User: The target is the type II secretion system protein GspE N-terminal domain-containing protein from unclassified Candidatus Dependentiae.

Target sequence: MAQETFVQKFADILVKQGSIEAKDLETIHVSFADAPQDYFDDFLLEEGLVEESDLLRALSTYYQVPALDVTGQFVDTFLLRKFPKDFLLRNVILPFEVDGDMLIVVANQPEQEGLESAIREYVSYDVAYMVGLRKDITDAIKEFYDRSLTESTDDSGSL

Starting binder, the initial reference: MPSEEEEEEEEEAEIRAKRILKLIIKYAPEEDYLKIAEKFAKRMKDEGFYKFLLKDLEEYLEKKN

Here is the predicted structure of the unmutated complex.
Amino acid sequence: MAQETFVQKFADILVKQGSIEAKDLETIHVSFADAPQDYFDDFLLEEGLVEESDLLRALSTYYQVPALDVTGQFVDTFLLRKFPKDFLLRNVILPFEVDGDMLIVVANQPEQEGLESAIREYVSYDVAYMVGLRKDITDAIKEFYDRSLTESTDDSGSL
Amino acid sequence: MPSEEEEEEEEEAEIRAKRILKLIIKYAPEEDYLKIAEKFAKRMKDEGFYKFLLKDLEEYLEKKN
């Protein structure tokens, strides 16, 4: 299963970078097997076993793309709405910025097979990836995609 | 006519290379800079972009040292 390969390699990166100790790996894997989280990086984050910045650094090394902490970043609602919301949530991707003919996408799994082709069904940009945490990407989609019922990007003082 | 179009494409590639280098420097571990730059270049399939990106990265690393 692809998640098993990720778990082993990602844990090795975390040990190499000093974010977890090798002696703790067996306990961590046993705890993950019993955890409600489906994904190892989510488990490590939610259990407080690894700091967010360390997870992002390890993800950058694993996928060989830059990592972005999307919390607090401005996200263009009009860019998001070029895609169905469920497509963004299902693939865990955040269209983040357009730079000429390039779309920068923050993805939790930038190596998903067919992801670039699926994105290009909605837009005609070349795609460049950064990696981010699933929780942060999901939260950003929910926060920015459904900005509606008042004004385009901001609420007015008329709430 | 082809020369005008080619010059515009090179200018865009040069600008994009500078922006991508900034992303790499800001958001990636230094030991991964070259590998990440090469991965971006392969995805873009743009030889001008690749040349500019690698040149800019080398200049950055040379100035840093």

Reply: All structures and binding effects discussed here are computed predictions, not measurements.

User: The first candidate makes two binder substitutions, A28V and I36Q. Loop residue Ala28 grazes the target's Ser60 and Pro66, while Ile36 in helix 2 rests on Gln64, Val65 and Pro66. What happens?

Reply: The modelled interface deteriorates, and the binder cannot be placed reliably. Polar glutamine may suit the Val65 and Pro66 surface poorly, though valine could also crowd the loop.

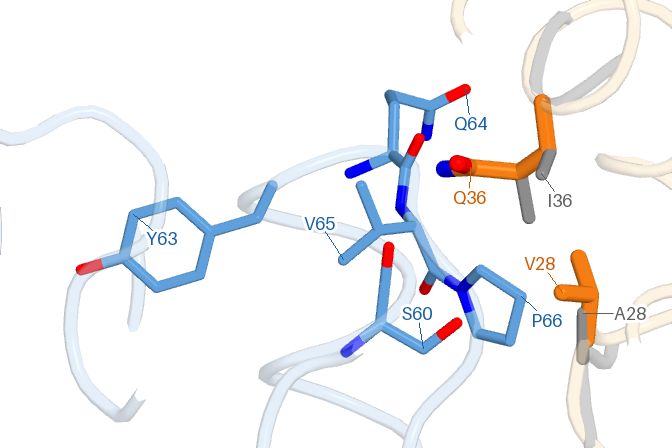
I36Q and A28V overlaid on the reference pose near target Ser60 and Gln64 to Pro66, with old side chains gray, new ones orange and target residues blue. Dashes in these pictures mark polar contacts in a single prediction; only those that persist from model to model count as bonds in the text.

User: What about R16M with Y27F, both in helix 1? Arg16 forms a salt bridge with target Asp101 and touches Met102. Tyr27 contacts Pro66, Leu68 and Met130, with a backbone hydrogen bond to Ala67.

Reply: This pair is predicted to impair binding, leaving no dependable pose. It removes a positive charge and a hydroxyl, and either could matter.

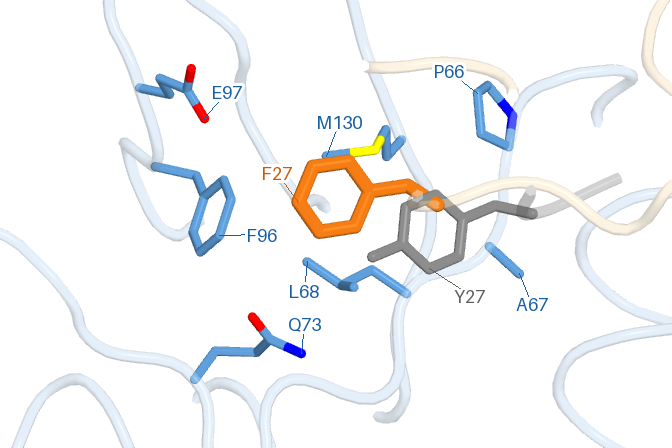
Y27F near target Pro66, Ala67, Leu68 and Met130.

User: And R19G with R43K? Arg19 in helix 1 pairs with target Asp99. Arg43 in helix 2 pairs with Glu116, hydrogen-bonds to the Val127 backbone and lies against Tyr129.

Reply: The candidate is predicted to bind more weakly, and its placement is uncertain. Glycine gives up a salt bridge and may loosen the helix, while lysine has fewer hydrogen-bond donors than arginine.

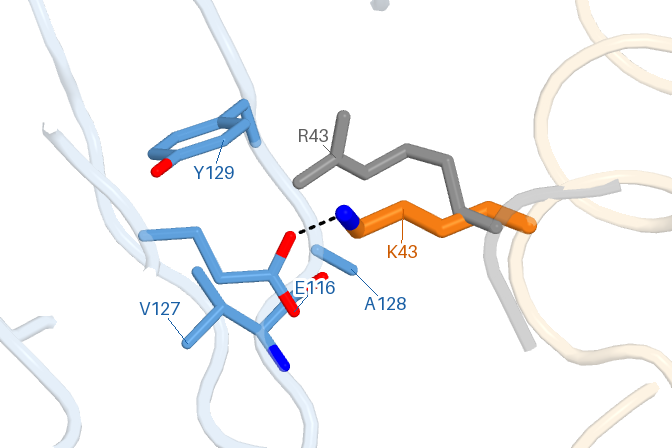
R43K beside target Glu116 and Val127 to Tyr129.

User: How do I24D and K39N fare? Ile24 in helix 1 brushes target Pro66. Lys39 in helix 2 hydrogen-bonds to the Tyr63 backbone, touches Gln64 and Val65, and pairs with Glu111.

Reply: They are predicted to impair binding, with no clear pose emerging. A charge beside nonpolar Pro66 could be costly, but its effect cannot be separated from shortening residue 39.

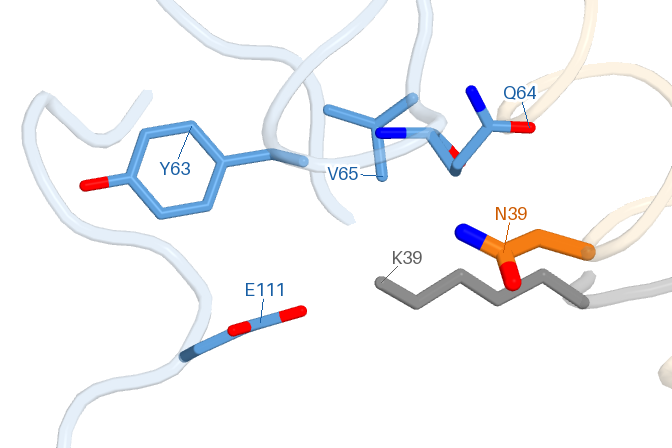
K39N overlaid on the reference pose near target Tyr63, Gln64, Val65 and Glu111.

User: Take Y27H with I36E. Tyr27 and Ile36 both lean on target Pro66.

Reply: The modelled interface deteriorates and gives no trustworthy arrangement. Both replacements are more polar, which probably suits that nonpolar ring less well.

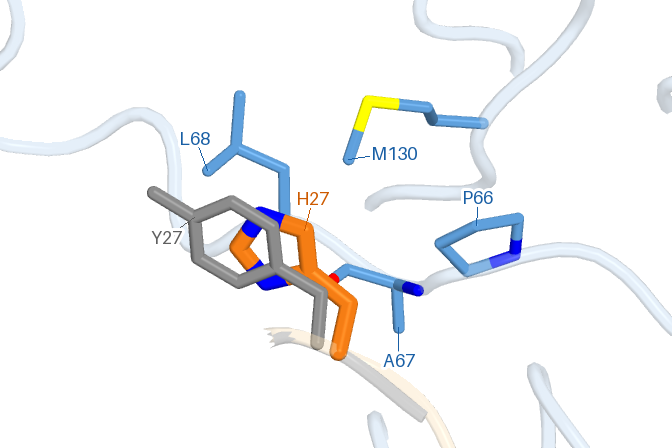
Y27H overlaid on the reference pose near target Pro66, Leu68 and Met130.

User: What of R16V with M44R? Arg16 pairs with target Asp101, and both it and Met44 in helix 2 touch Met102.

Reply: Predicted binding is essentially unchanged, so the reference stays. Val16 only skims Met102, while Arg44 takes over the salt bridge to Asp101. Relocating the charge may offset its loss.

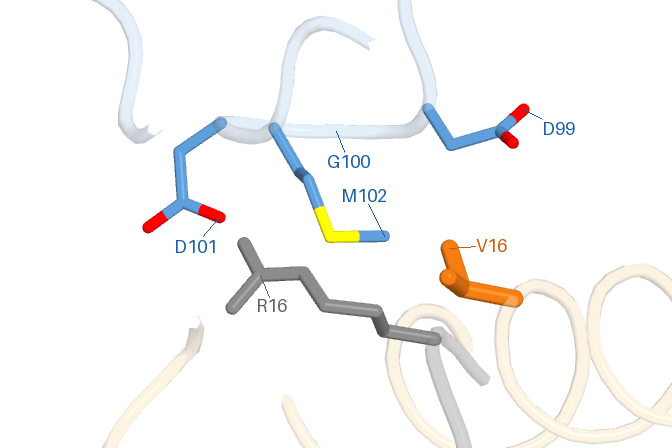
R16V beside target Asp99 to Met102.

User: Suppose Y27E accompanies K35Y. Tyr27 covers target Pro66, Leu68 and Met130, and Lys35 in helix 2 rests on Gln64.

Reply: Binding is predicted to be weaker, with the pose unresolved. Glutamate would bring a charge to a hydrophobic patch, although Tyr35 may contribute too.

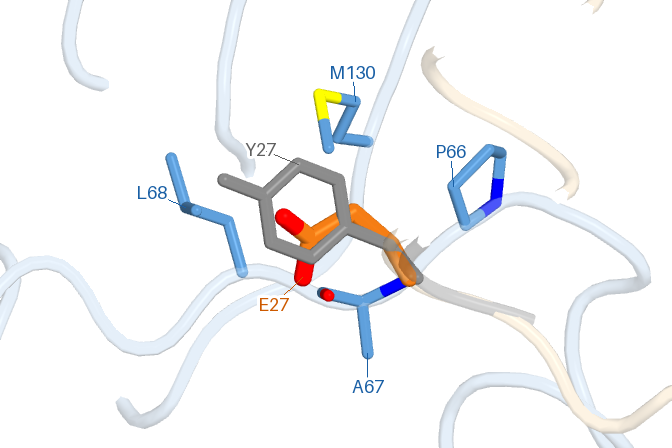
Y27E overlaid on the reference pose near target Pro66, Leu68 and Met130.

User: How about I36Y with K39R? Ile36 and Lys39 both contact target Gln64 and Val65.

Reply: The modelled interface deteriorates, and no convincing pose remains. Two larger side chains on adjacent helical turns may crowd this stretch.

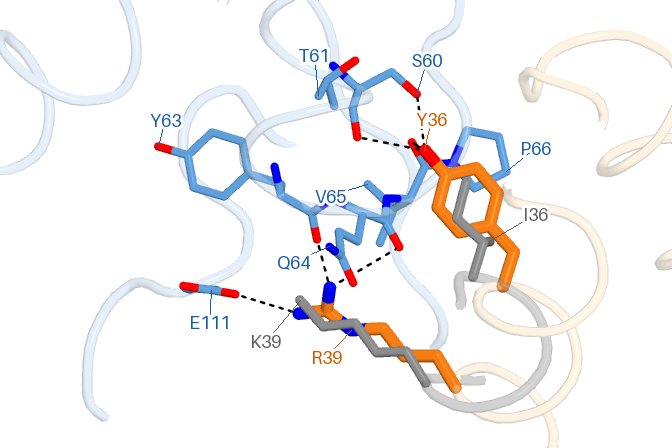
I36Y and K39R near target Tyr63 to Pro66 and Glu111.

User: And Y27V with R43N? Tyr27 lies on target Pro66, Leu68 and Met130, while Arg43 reaches Glu116, Val127 and Tyr129.

Reply: These substitutions are predicted to impair binding, and the binder's position is unclear. Both shorten side chains, perhaps leaving those surfaces uncovered.

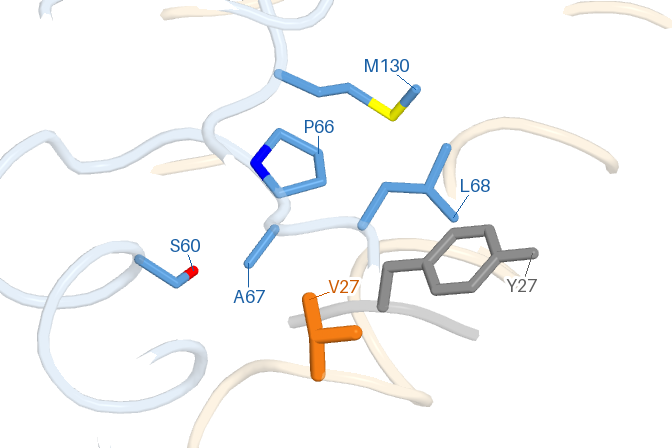
Y27V near target Pro66, Leu68 and Met130.

User: What do L23N and R43M do? Leu23 in helix 1 touches target Met130, and Arg43 has its contacts with Glu116, Val127 and Tyr129.

Reply: The modelled interface improves greatly, and this candidate becomes the reference. Asn23 still touches Met130, while Met43 settles against Ala128 and Tyr129. The pose shifts, with binder Arg16 leaving Asp101 and Met102 for salt bridges to Glu97 and Asp99. Methionine's long, nonpolar chain may suit this strand surface better than arginine, lysine or asparagine, but neither substitution is tested alone.

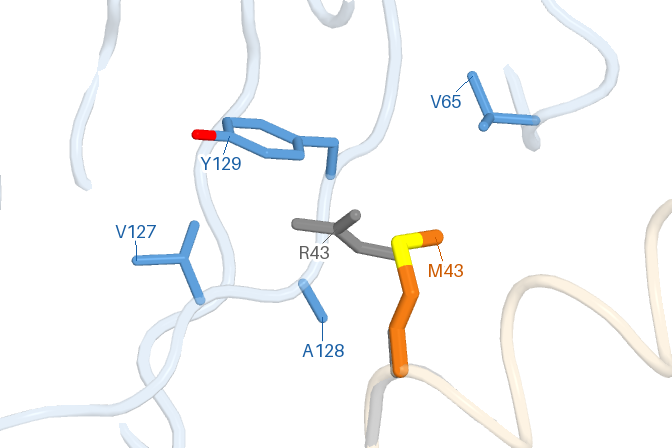
R43M near target Val65, Ala128 and Tyr129, with the old binder overlaid on the new pose.

User: From that reference, what about F40L with K45M? Phe40 in helix 2 contacts target Pro66, Ile104, Ala128, Tyr129 and Met130. Loop residue Lys45 touches Met102 and pairs with Asp126.

Reply: The candidate is predicted to bind much more weakly. Leu40 keeps only Pro66, Met45 makes no lasting contact, and binder Met44 loses Ile104. Binder Lys39 regains its salt bridge to Glu111, but that apparently cannot offset an underfilled hydrophobic patch and the lost Asp126 pairing.

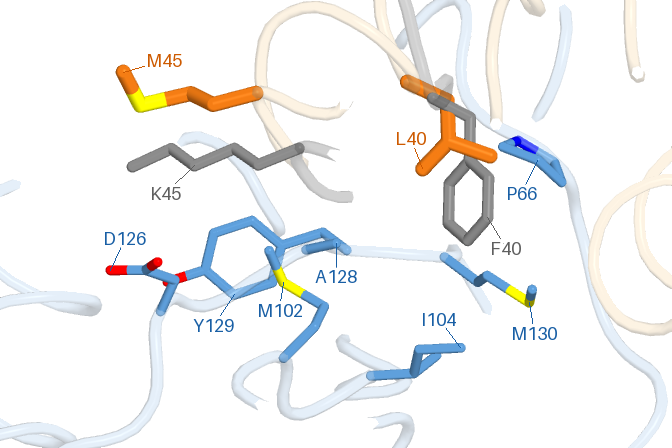
F40L and K45M near target Pro66, Ile104, Asp126 and Met130.

User: Consider Y27K with F40W. Tyr27 now contacts target Ser53, Leu56 and Ala67, and Phe40 spans the patch from Pro66 to Ile104.

Reply: The modelled interface deteriorates sharply, with no credible pose. A charge near Leu56 or extra bulk at position 40 could be responsible.

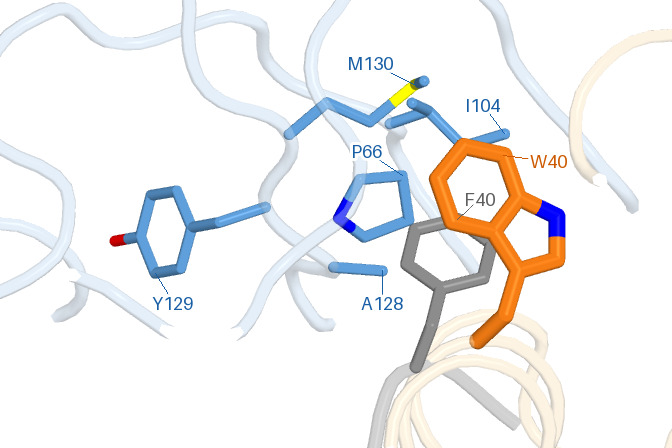
F40W overlaid on the reference pose near target Pro66, Ile104 and Ala128 to Met130.

User: What if F40W, on that same patch, comes with D32S? Asp32 in helix 2 hydrogen-bonds to target Gln64.

Reply: That is predicted to impair binding severely, again without a settled pose. The shared tryptophan is a suspect, though serine may also be too short to reach Gln64.

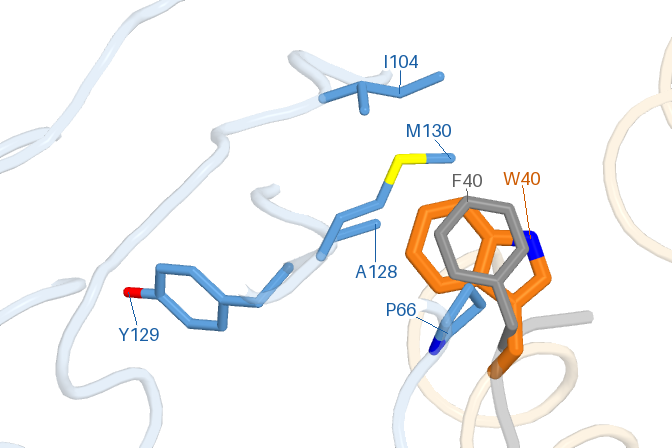
F40W beside target Pro66, Ile104 and Ala128 to Met130.

User: How does D32E with I36K compare? Asp32 bonds to target Gln64, and Ile36 covers Gln64, Val65 and Pro66.

Reply: Much weaker binding is predicted. Glu32 keeps the hydrogen bond, but Lys36 lies against Ser60 and Gln64, abandoning Val65 and Pro66. Binder Phe40 also loses Ile104. The lost nonpolar packing seems the likelier cause.

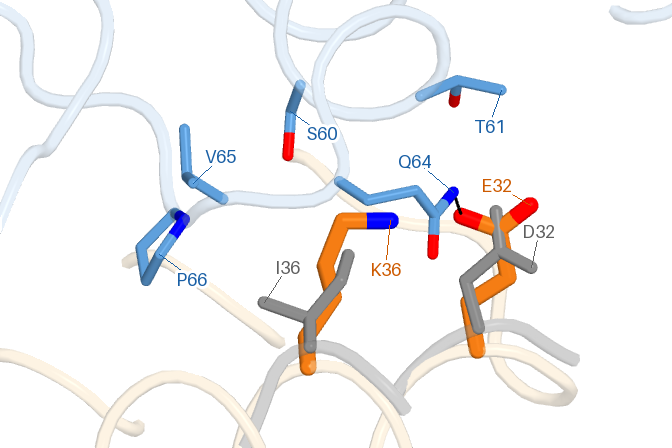
I36K and D32E near target Ser60 and Gln64 to Pro66.

User: And R19H with K39Y? Arg19 now pairs with target Glu97, while Lys39 bonds to the Tyr63 backbone and touches Gln64 and Val65.

Reply: The modelled interface deteriorates badly, leaving the placement in doubt. Mostly neutral histidine is a poor replacement in a salt bridge, and tyrosine may be too bulky.

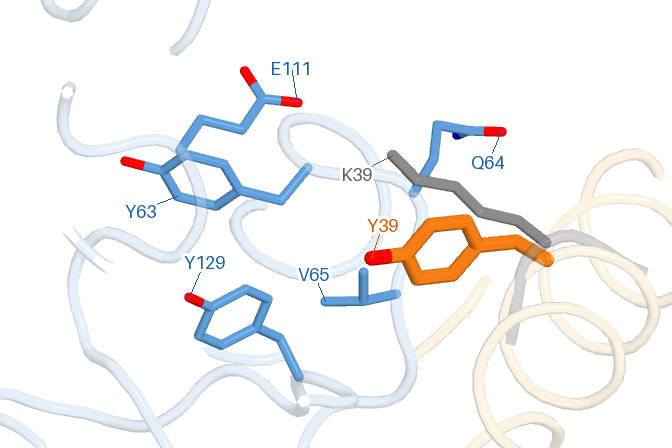
K39Y near target Tyr63, Gln64 and Val65.

User: What about I24M with F40W? Ile24 rests on target Pro66, as does Phe40, which also reaches Ile104 and Ala128 to Met130.

Reply: This candidate is predicted to bind far more weakly. Met24 only brushes Pro66. Trp40 retains most contacts and hydrogen-bonds to the Tyr129 backbone, while binder Met44 trades Ile104 for Met102 and Lys45 loses Met102. These contacts hardly explain so large a drop. Every Trp40 candidate fares poorly, suggesting a size limit, but each carries another substitution.

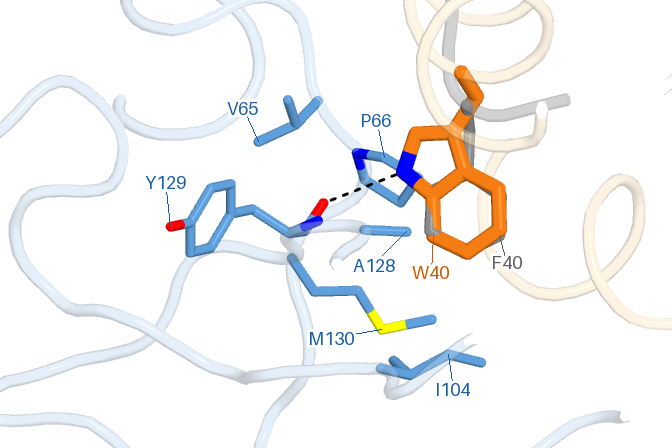
F40W against target Pro66, Ile104 and Ala128 to Met130.

User: Take R16L with K39N. Arg16 pairs with target Glu97 and Asp99, and Lys39 contacts Tyr63, Gln64 and Val65.

Reply: The candidate is predicted to bind more tightly and becomes the reference. Leu16 nestles against Asp99 and Ile104, and Asn39 hydrogen-bonds to the Gln64 backbone. Binder Asp32 gains a hydrogen bond to Thr61, and Met44 picks up Met102 as Lys45 loses it. Leucine may extend the hydrophobic contact, though credit belongs to the pair. K39N fares differently alongside I24D, so its partner or the pose probably matters.

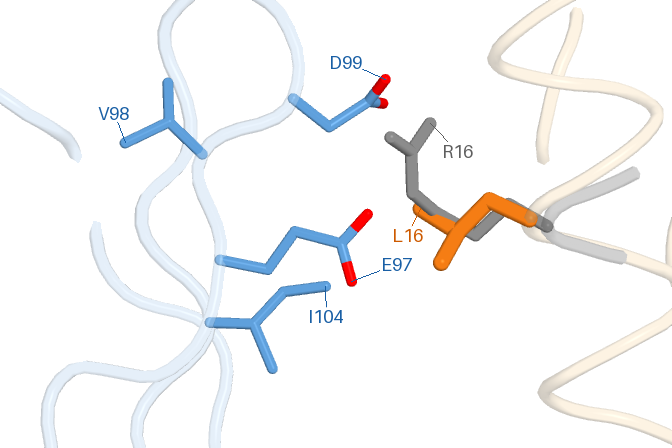
R16L near target Glu97, Asp99 and Ile104.

User: What do E12R and P29E do to this reference? Glu12 in helix 1 sits near the like-charged target Asp99, and loop residue Pro29 grazes Arg57 and Thr61.

Reply: They are predicted to impair binding heavily, and no reliable pose is found. The charges look complementary, so contacts do not explain this. Proline may be holding the loop in shape.

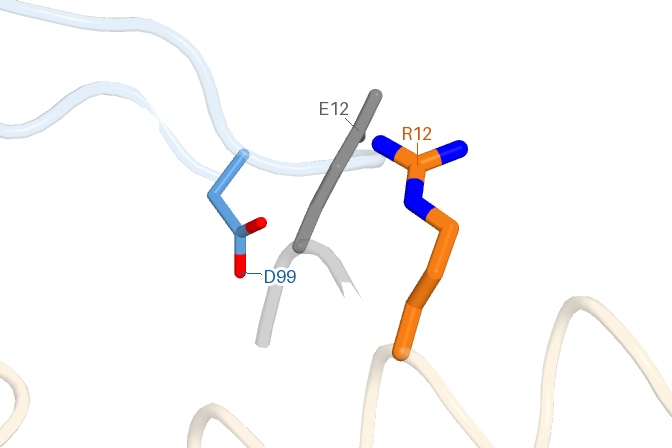
E12R overlaid on the reference pose near target Asp99.

User: And N23S with N39M? Asn23 now hydrogen-bonds to the target's Ala67 backbone, and Asn39 to that of Gln64.

Reply: The modelled interface deteriorates. Ser23 only skims Ala67, Leu68 and Met130, and Met39 just brushes Gln64. Binder Lys35 gains a hydrogen bond to Gln64, but Asp32 loses Thr61, and Glu31 loses its salt bridge to the target's Lys16. Losing both bonds to the target backbone plausibly contributes.

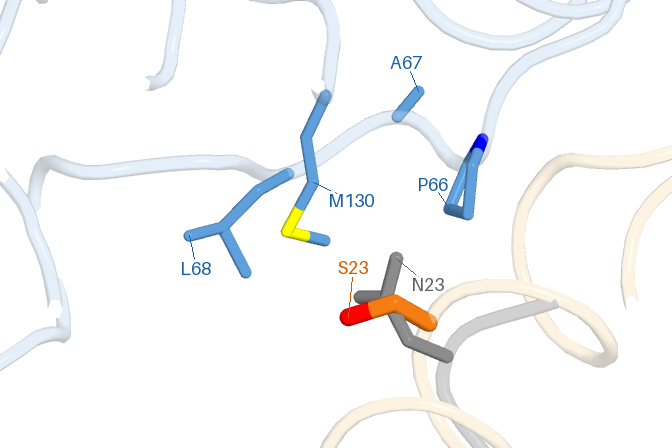
N23S near target Ala67, Leu68 and Met130.

User: Which design is best overall?

Reply: It is the reference carrying R16L, L23N, K39N and R43M, predicted to bind much more tightly than the starting binder, with a confidently modelled interface.

Its sequence: MPSEEEEEEEEEAEILAKRILKNIIKYAPEEDYLKIAENFAKMMKDEGFYKFLLKDLEEYLEKKN

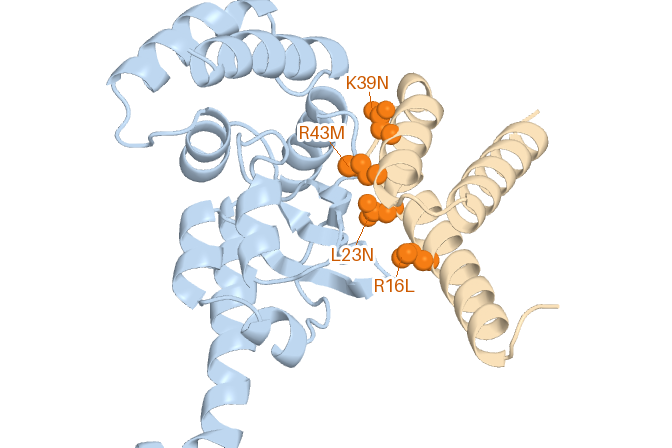
The whole final complex, with the target pale blue, the binder pale orange and side chains that differ from the start as orange spheres.

User: What does this target want from a binder?

Reply: The predictions favor a hydrophobic center. Binder Phe40 spans target Pro66, Ile104 and Ala128 to Met130, flanked by compact Ile24 and Ile36 on Pro66. Nonpolar Leu16, Ile20, Met43 and Met44 cover the adjoining strands, and aromatic Tyr27 rests on Leu56 and Ala67.

Around that center, they favor short amides at binder positions 23 and 39, bonding to the target backbone at Ala67 and Gln64. Binder Arg19 and Glu31 supply salt bridges to target Glu97 and Lys16, and Asp32 bonds to Thr61.

They disfavor replacing Tyr27, putting polar or bulky residues at 36, adding a charge at 24, and shrinking or enlarging Phe40. Salt bridges alone are a poor guide, since both gains in predicted binding replace arginines that form them. Because substitutions always come in pairs, each single-position preference remains an inference.